# Mutational analysis of a nanobody designed against glycerophosphoryl diester phosphodiesterase

The target is glycerophosphoryl diester phosphodiesterase from Corynebacterium.

Target sequence: MQIIAHRGASGDFPELTMLAFEQAIEQGADAIECDIRLTRDGKVVCVHDPNISRVANGTAIVERSTYDELCSFNFGTAEQPQRPALLDELLELIKAHPTTDLYIETKHLTRWGRMIEEQAVMRLRYAGLIDDPRIHVISFFAPAMIRMREIAPQVDRIFLREESGPIYQRMISKWGNPSGLGLSLTHARLNPDLIAERDLPTYMWTVDEPEDIAWALDMGVDMLATNYPARAREVLAGKL

Starting nanobody, numbered sequentially rather than by an antibody scheme: EVQLVESGGGLVQAGGSLRLSCVASGIIIRDYEMAWYRQPPGNERDWVATINFGRTYYADSVKGRFTVSRDNAKNTLYLQMNSLEPEDTATYYCWDDGFDIWGQGTLVTVSS

The two are predicted to dock like this:
Amino acid sequence: MQIIAHRGASGDFPELTMLAFEQAIEQGADAIECDIRLTRDGKVVCVHDPNISRVANGTAIVERSTYDELCSFNFGTAEQPQRPALLDELLELIKAHPTTDLYIETKHLTRWGRMIEEQAVMRLRYAGLIDDPRIHVISFFAPAMIRMREIAPQVDRIFLREESGPIYQRMISKWGNPSGLGLSLTHARLNPDLIAERDLPTYMWTVDEPEDIAWALDMGVDMLATNYPARAREVLAGKL
Amino acid sequence: EVQLVESGGGLVQAGGSLRLSCVASGIIIRDYEMAWYRQPPGNERDWVATINFGRTYYADSVKGRFTVSRDNAKNTLYLQMNSLEPEDTATYYCWDDGFDIWGQGTLVTVSS
């Protein structure tokens, strides 16, 4: 079971900062997960919500702000000021750590002309990582899976749709041919047979409690997203 | 196809309470991070509360007064707002991480 640091070591450090990403590696994560958005000036930034007010000391809309404007806010603590990470900075970290995988979740402007998948592909090409098997793209959005298959079919795709049934199973293969499927912890607890029945590797989120981490391991979960990578490592080692 | 519809807003006197609802369709909310934001008149949206798999988080300005919860059987997110103040006057929006979408909002007006 691969331990994926959800937004970095976000249980202990400010989410989606270079500090949280670096600490994920120090805590023994096998991979880092990030969420990406576009700024007004076209930077690919690691921010989960469309508005920064949950994680920063002020409010701004990511898509209406330049990266420099976002950096005028503090995304960390008063003692350890942080800025939102650029995808480029995270890609440099991944290159420096050849055993660490990266899971990139694309976020969308629902009907606007900027496609985050195209920008993510451009950053991957520029970094020399477009053919690297450690890079994965994840999304809940079927058009994103289809788009990624069209523009960069060599990049691994995980489709985070957890709905089940004959219609969705038929559509998944047509909608990007992903190598794995998402299933939340809550849905898996209610219907654990889905882990085995979907015939693809399971990406499970967000699994933080030691009992749930151990359960996910016993159920044959392949990819486990957690806010606490050190805790998950200890559970897998039998120390919790 | 995925929709979020907020309701339960209205006029309330200071010190009063309201419960907001966000009914989701086309998505099963039990498994997603969801949040409440608010937009005061003439201002931008500010984060209020987040729920993520049994964990809840609150802005300092509402901590202890507001409670976010969900009813998985009704596919509905709630915001219980107690001890309301005039500064809580805003349009309240729910947001869904899975599809990165907003509801249409529900107006809360707190009179002094």
């Amino acid at each position: 079971m691969q331990i994926i640091a959800h937004r970095g070591a976000s249980g202990d450090f400010p989410e989606l900062t270079m500090l949280a990403f670096e600490q994920a590696i120090e805590q023994g994560a096998d991979a880092i997960e990030c969420d990406i958005r576009l700024t007004r000036d076209g930077k690919v930034v690691c921010v989960h919500d469309p508005n920064i007010s949950r994680v920063a000391n002020g409010t701004a809309i990511v898509e209406r702000s330049t990266y420099d404007e976002l950096c005028s806010f503090n995304f960390g603590t008063a003692e350890q000021p942080q800025r939102p990470a650029l995808l480029d900075e995270l890609l440099e970290l991944i290159k420096a750590h050849p055993t660490t995988d990266l899971y990139i979740e694309t976020k969308h402007l629902t009907r606007w002309g900027r496609m985050i998948e195209e920008q993510a592909v451009m950053r991957l090409r520029y970094a020399g990582l477009i053919d690297d098997p450690r890079i994965h793209v994840i999304s809940f959005f079927a058009p994103a899976m289809i788009r990624m298959r069209e523009i960069a079919p060599q990049v691994d795709r995980i489709f985070l749709r957890e709905e089940s049934g004959p219609i969705y199973q038929r559509m998944i293969s047509k909608w990007g041919n992903p190598s794995g499927l998402g299933l939340s912890l809550t849905h898996a607890r209610l219907n654990p047979d889905l882990i085995a029945e979907r015939d693809l590797p399971t990406y499970m989120w967000t699994v933080d409690e030691p009992e749930d981490i151990a359960w996910a391991l016993d159920m044959g979960v392949d990819m486990l997203a957690t806010n606490y990578p050190a805790r998950a490592r200890e559970v897998l080692a039998g120390k919790l | 196809e995925v929709q979020l519809v907020e309701s339960g807003g209205g006029l309330v006197q200071a010190g009063g309470s309201l419960r907001l609802s966000c009914v989701a369709s086309g998505i099963i909310i039990r498994d997603y991070e969801m949040a409440w934001y608010r937009q005061p008149p003439g201002n931008e949206r500010d984060w209020v509360a987040t729920i993520n798999f049994g964990r809840t988080y609150y802005a300092d300005s509402v901590k202890g007064r507001f409670t976010v919860s969900r009813d998985n059987a009704k596919n509905t997110l709630y915001l219980q707002m107690n001890s309301l103040e005039p500064e809580d006057t805003a349009t309240y929006y729910c947001w869904d991480d899975g599809f990165d979408i907003w509801g249409q909002g529900t107006l809360v007006t707190v009179s002094s």

None of these binders has been made or assayed; all structures and outcomes are predictions.

## 1. D31N + D100Q

Binder D31, in CDR1, hydrogen-bonds to target S184 beside the like-charged target E162, while D100, in CDR3, forms a salt bridge with target R37. Converting both to amides is computed to be strongly unfavorable, and no reliable binding mode emerges. Losing the salt bridge may outweigh any relief of repulsion.

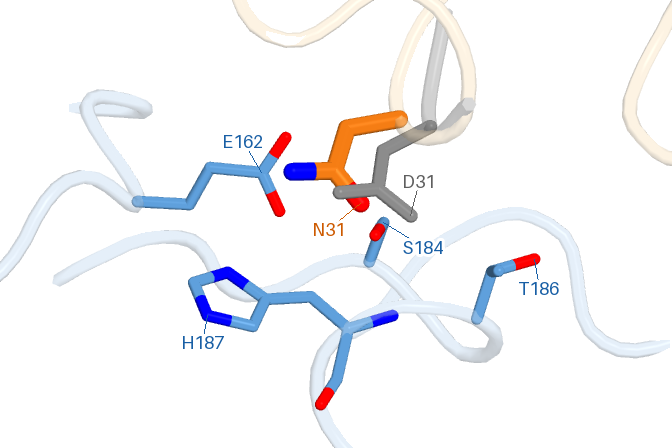
D31N overlaid on the earlier pose, with the old side chain gray, the new one orange and target E162, S184 and T186 blue. These views use one predicted model apiece and draw its polar contacts as dashes; the text follows the consensus of the predictions, so the two can differ.

## 2. Y32L + G98D

In the starting binder, CDR1 residue Y32 rests against target F140, which CDR3 residue G98 only grazes. This variant is computed to be highly unfavorable. Its placement is uncertain, but a carboxylate beside the nonpolar ring is a plausible liability.

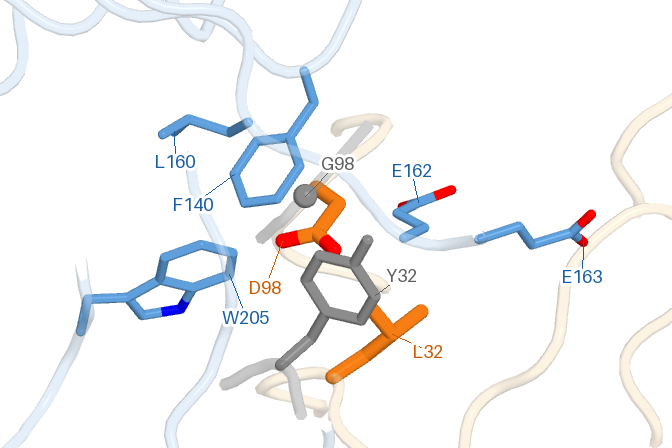
Y32L + G98D near target F140, E162 and W205.

## 3. Y32P + N52L

Proline replaces binder Y32 next to target F140, and leucine replaces N52, a CDR2 residue that brushes target T206. The computed effect is strongly unfavorable, leaving no well-defined complex. Proline might distort CDR1, although the two mutations cannot be separated.

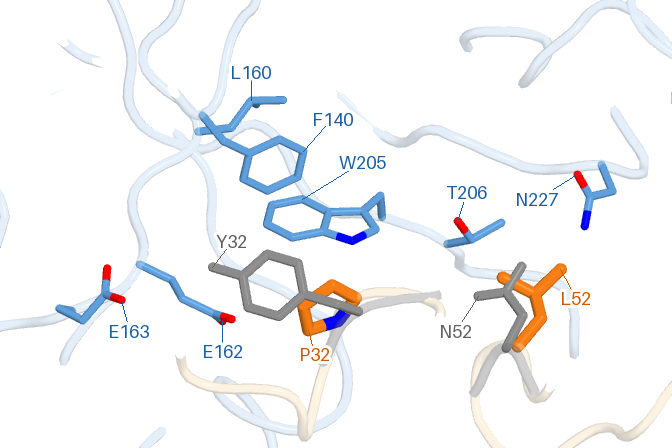
Y32P + N52L overlaid on the earlier pose near target F140, W205 and T206.

## 4. R55K + D97L

Binder R55, in CDR2, pairs with target E209 near target R231; D97, in CDR3, hydrogen-bonds to target H48 and pairs with target K107. Together the mutations are computed to be very unfavorable. No dependable pose results, possibly because leucine cannot satisfy either polar partner.

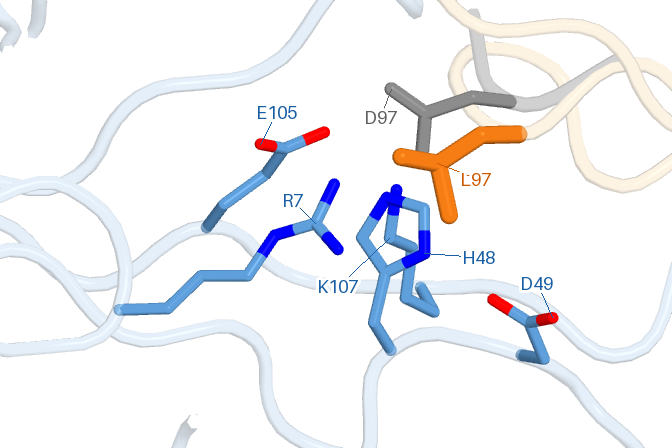
D97L overlaid on the earlier pose near target H48, E105 and K107.

## 5. D97S + G98P

Besides engaging target H48 and K107, binder D97 lies near another acid, target E105. Binder G98 makes only glancing contact with target F140. The pair is computed to be favorable and becomes the running best.

Binder S97 hydrogen-bonds to target H48 and K107, and P98 packs against target F140. Elsewhere, binder D31 gains a hydrogen bond to target T186, while binder R30 loses target H187. Serine probably preserves polar bonding without repulsion, and proline may add nonpolar contact while stiffening CDR3; either could account for the gain.

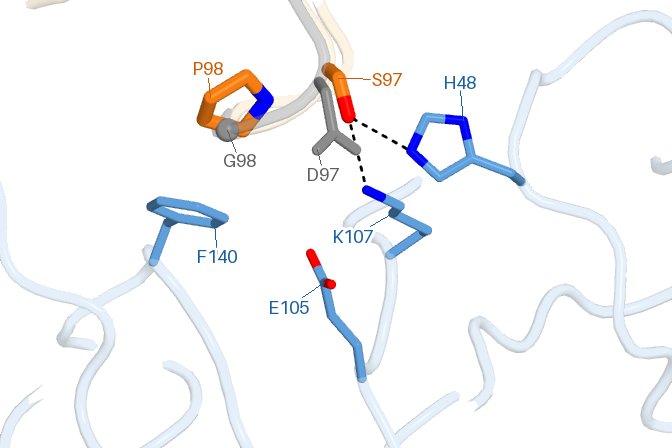
D97S + G98P with target H48, E105, K107 and F140.

## 6. N52D + F99Y

In the running best, N52 scarcely reaches target R7, and CDR3 residue F99 lies against target F141. This variant is computed to be favorable, and both mutations are carried forward. Binder Y99 contacts target L109 as well as F141, whereas binder D52 has no persistent partner. Broader packing may help, though a longer-range effect of the new charge is also possible.

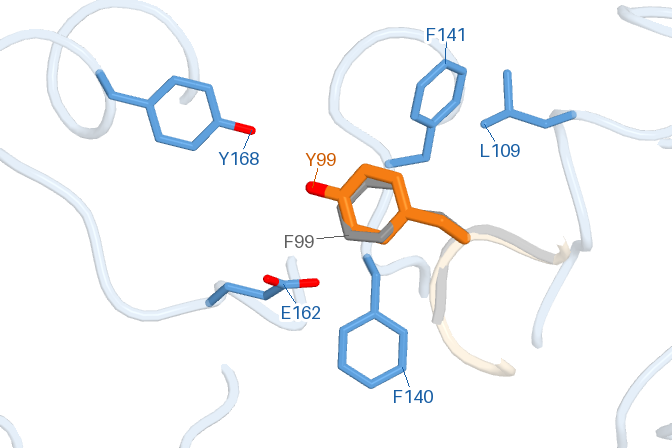
F99Y near target L109, F140 and F141.

## 7. Y99F + D100G

Binder Y99 touches target L109 and F141, while D100 pairs with target R37 and leans on target K107. A strongly unfavorable change is computed. Binder F99 now meets target F140, and G100 only skims target L109. Since phenylalanine is compatible with the earlier designs, losing the aspartate is the likelier main cause.

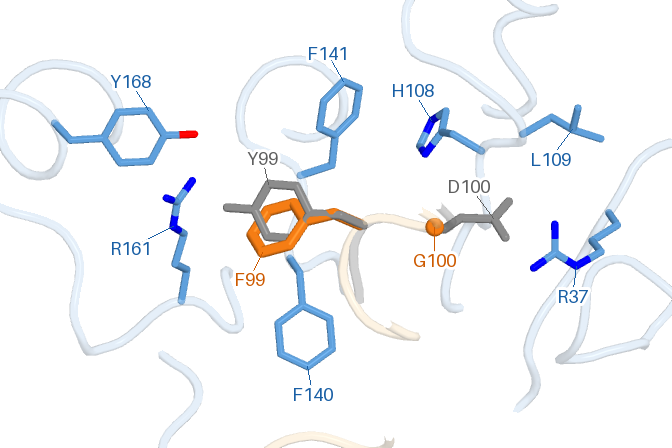
Y99F + D100G near target R37, L109 and F140.

## 8. I27M + D100M

Binder I27, in CDR1, has no lasting target contact; D100 engages target R37 and K107. Placing methionine at both sites is computed to be highly unfavorable, and the nanobody cannot be placed reliably. Suspicion falls on position 100, where methionine offers the target arginine no countercharge.

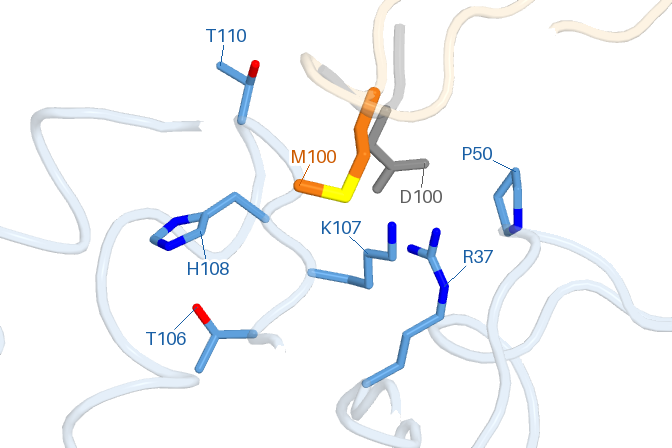
D100M near target R37, P50 and K107.

## 9. S97Q + D100E

Both mutations lengthen binder side chains: S97 hydrogen-bonds to target H48 and K107, and D100 pairs with target R37. The result is computed to be strongly unfavorable.

Binder E100 keeps the salt bridge and adds a hydrogen bond to the backbone of target H108. Binder Q97 lies against target H48 and F140 but lacks the serine's hydrogen bonds. Keeping the charge is therefore insufficient here, perhaps because this region needs short side chains.

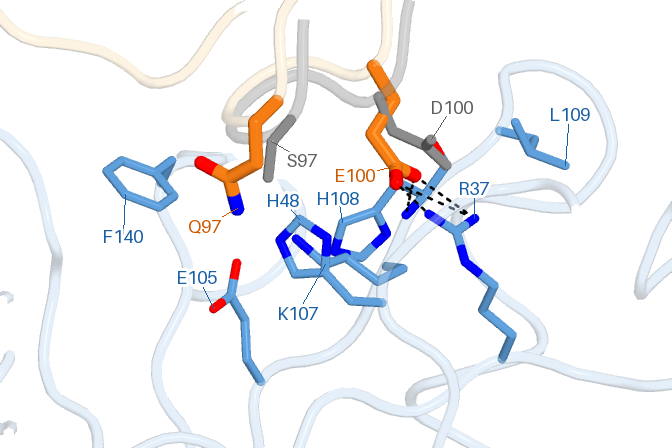
S97Q + D100E with target R37, H48, K107 and H108.

## 10. P98Y + I101V

In CDR3, P98 sits against target F140 and I101 lightly touches target L109. The variant is computed to be unfavorable. Binder Y98 still meets target F140, but binder Y32 loses that contact and S97 loses its hydrogen bond to target H48. Replacing proline with a bulky ring may unsettle its neighbors.

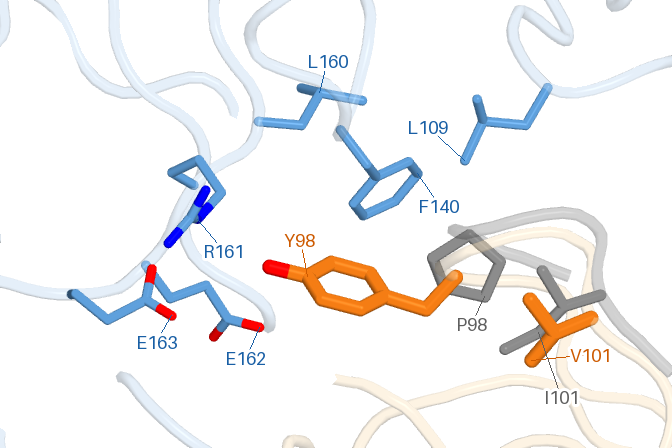
P98Y + I101V near target L109, F140 and E162.

## 11. E33F + P98W

Binder E33, in CDR1, forms a salt bridge with target R7 and touches target H48; P98 contacts target F140. Introducing the two aromatics is computed to be very unfavorable. With no trustworthy pose to inspect, lost charge pairing and crowding remain conjectures.

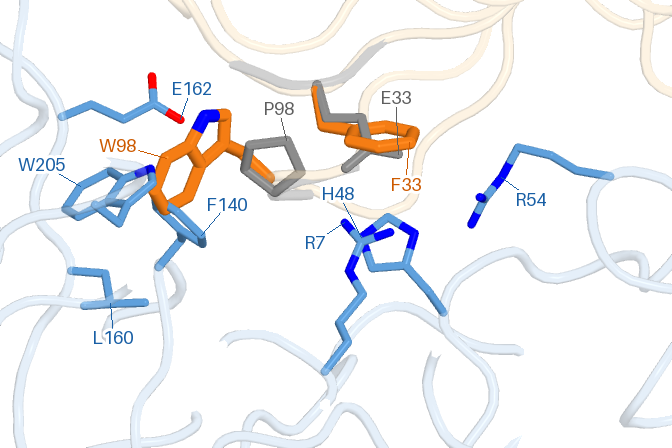
E33F + P98W overlaid on the earlier pose near target R7, H48 and F140.

## 12. Y99S + D100W

These mutations replace binder Y99, which lies against target L109 and F141, and D100, the partner of target R37. Their computed effect is strongly unfavorable, and the binding mode is unresolved. Serine probably gives up packing, while tryptophan puts neutral bulk where a small acid sat.

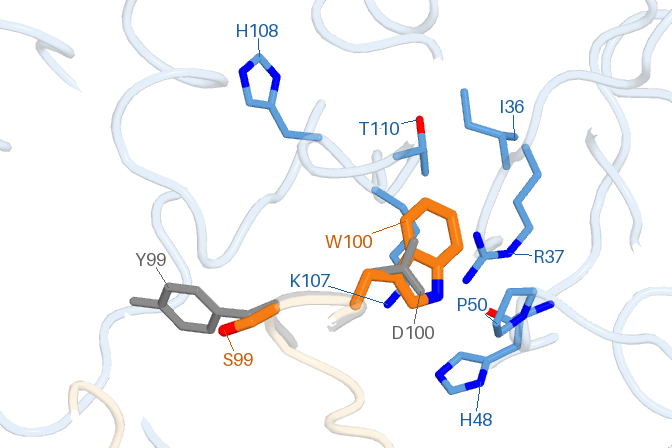
Y99S + D100W overlaid on the earlier pose near target R37, P50 and K107.

## 13. I28R + W95K

CDR1 residue I28 touches target E163, and CDR3 residue W95 covers target H48, D49 and P50. This combination is computed to be highly unfavorable. The nanobody shifts, its R28 hydrogen-bonding to target H187 and its K95 retaining only target P50. A flexible lysine seems a poor substitute for the broad indole surface, though the arginine may contribute.

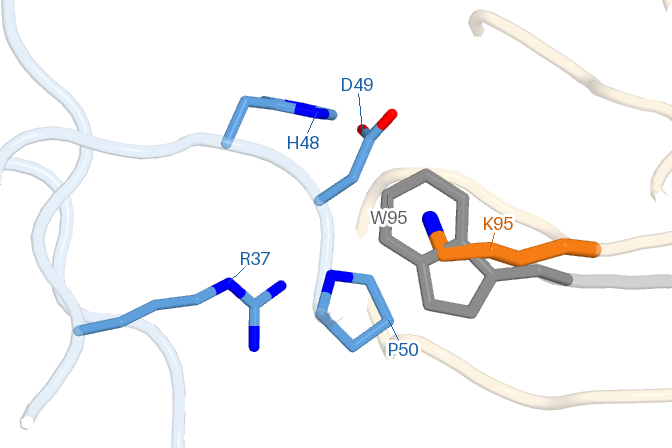
W95K with target R37, H48, D49 and P50.

## 14. Y32H + F53G

Binder Y32 contacts target F140, E162 and W205, while F53, in CDR2, rests on target W205 and T206. Shrinking both is computed to be favorable, giving a new running best.

Binder H32 only grazes target E162, and G53 has no stable partner. Binder D31 also loses its hydrogen bond to target T186, and S97 its backbone hydrogen bond to target K107. The contacts do not explain the improvement.

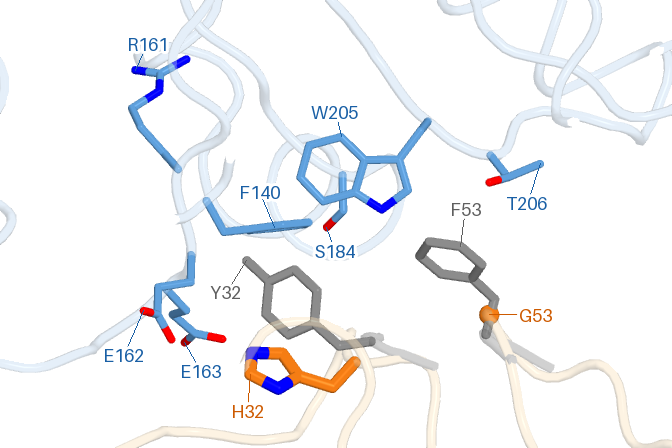
Y32H + F53G near target F140, E162, W205 and T206.

## 15. D31E + S97D

Binder D31 hydrogen-bonds to target S184 and touches target T186; S97 bonds to target H48 and K107. The variant is computed to be roughly neutral and is not retained.

Binder E31 keeps the bond to target S184 and adds one to the backbone of target E163, but approaches that residue's charge. Binder D97 regains its salt bridge with target K107, along with its proximity to target E105. Attractions and repulsions may cancel.

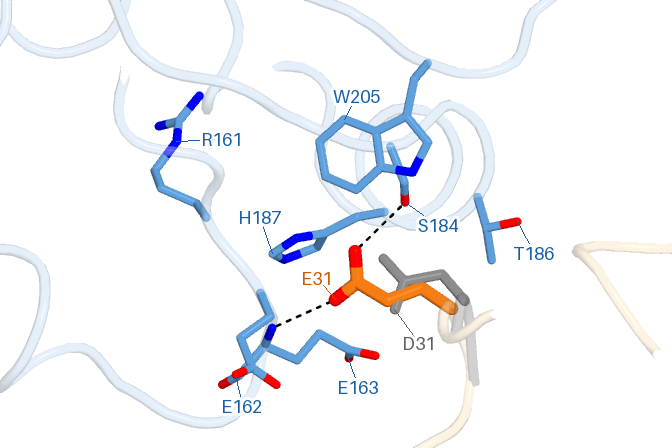
D31E near target E162, E163, S184 and T186.

## 16. E33T + R55L

In the running best, E33 pairs with target R7 and R55 with target D208. Removing both charges is computed to be strongly unfavorable. Binder T33 still touches target H48, but L55 has no steady contact. The lost salt bridges are the likely cause, in unknown proportions.

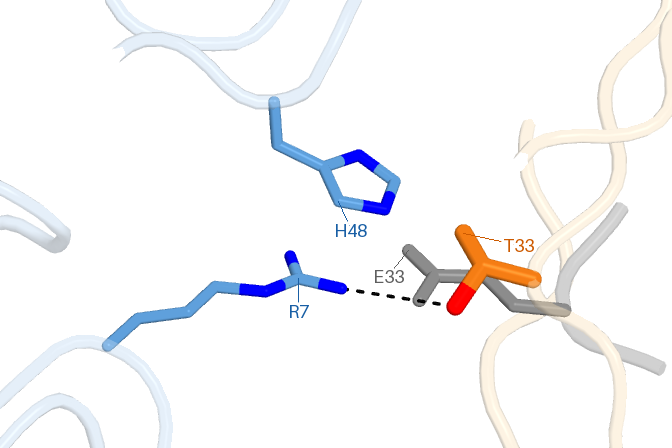
E33T with target R7 and H48.

## 17. I28T + D31Y

Binder I28 lies along target E163 and S164, sharing a backbone hydrogen bond with the latter; D31 engages target S184 and T186. The computed effect is about neutral, so the running best stands. Binder T28 keeps only target E163, while Y31 spreads across target E163, T186, H187 and L190. Added packing may offset the lost hydrogen bonds.

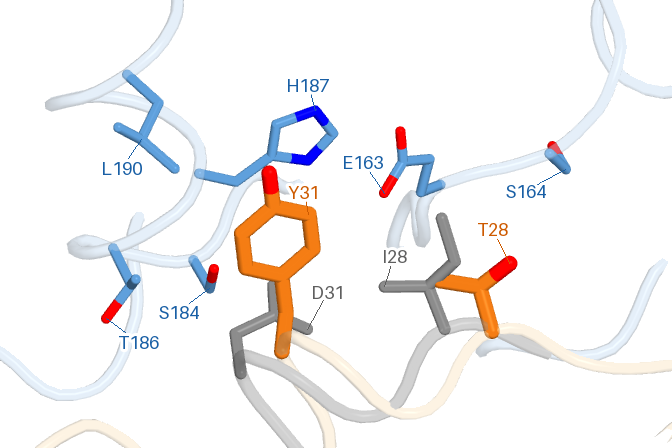
I28T + D31Y near target E163, S164, T186 and H187.

## The best design and what the predictions favor

Variant 14 is the overall best, carrying Y32H + N52D + F53G + D97S + G98P + F99Y. Relative to the start, these mutations are computed to be strongly favorable, and the interface is predicted with confidence.

Final sequence: EVQLVESGGGLVQAGGSLRLSCVASGIIIRDHEMAWYRQPPGNERDWVATIDGGRTYYADSVKGRFTVSRDNAKNTLYLQMNSLEPEDTATYYCWDSPYDIWGQGTLVTVSS

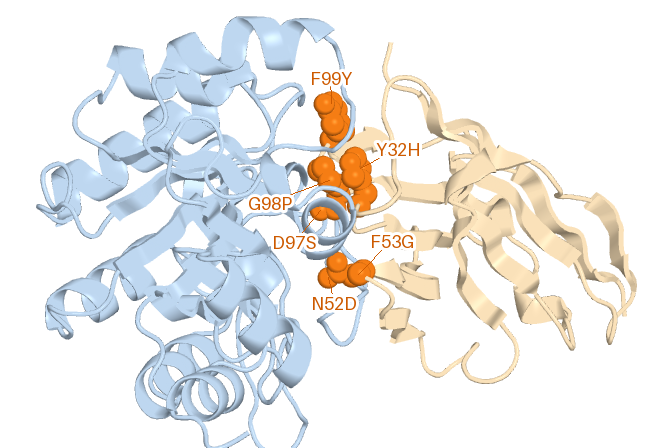
The final complex, with the target pale blue, the binder pale orange and side chains that differ from the start as orange spheres.

The predictions favor a binder that meets the target's charges: E33 opposite target R7, R55 opposite target D208, and D100 opposite target R37. Every variant replacing one of these is computed to be strongly unfavorable, although each carries two mutations.

In CDR3, they favor a broad aromatic at 95 over target H48, D49 and P50, a short polar residue at 97 for target H48 and K107, and proline at 98 against target F140. Tyrosine suits position 99, where it ultimately hydrogen-bonds to target E162 and Q169. Binder framework residues Y37, E44, R45, W47 and W102 add packing and hydrogen bonds along the target loop from D49 to T59, but none is varied.

Binder position 31 appears tolerant of glutamate or tyrosine, and the large rings at 32 and 53 are dispensable when changed together to histidine and glycine. The predictions argue against removing the salt bridges, replacing the indole at 95 with lysine, or putting longer or bulkier side chains at 97, 98 and 100.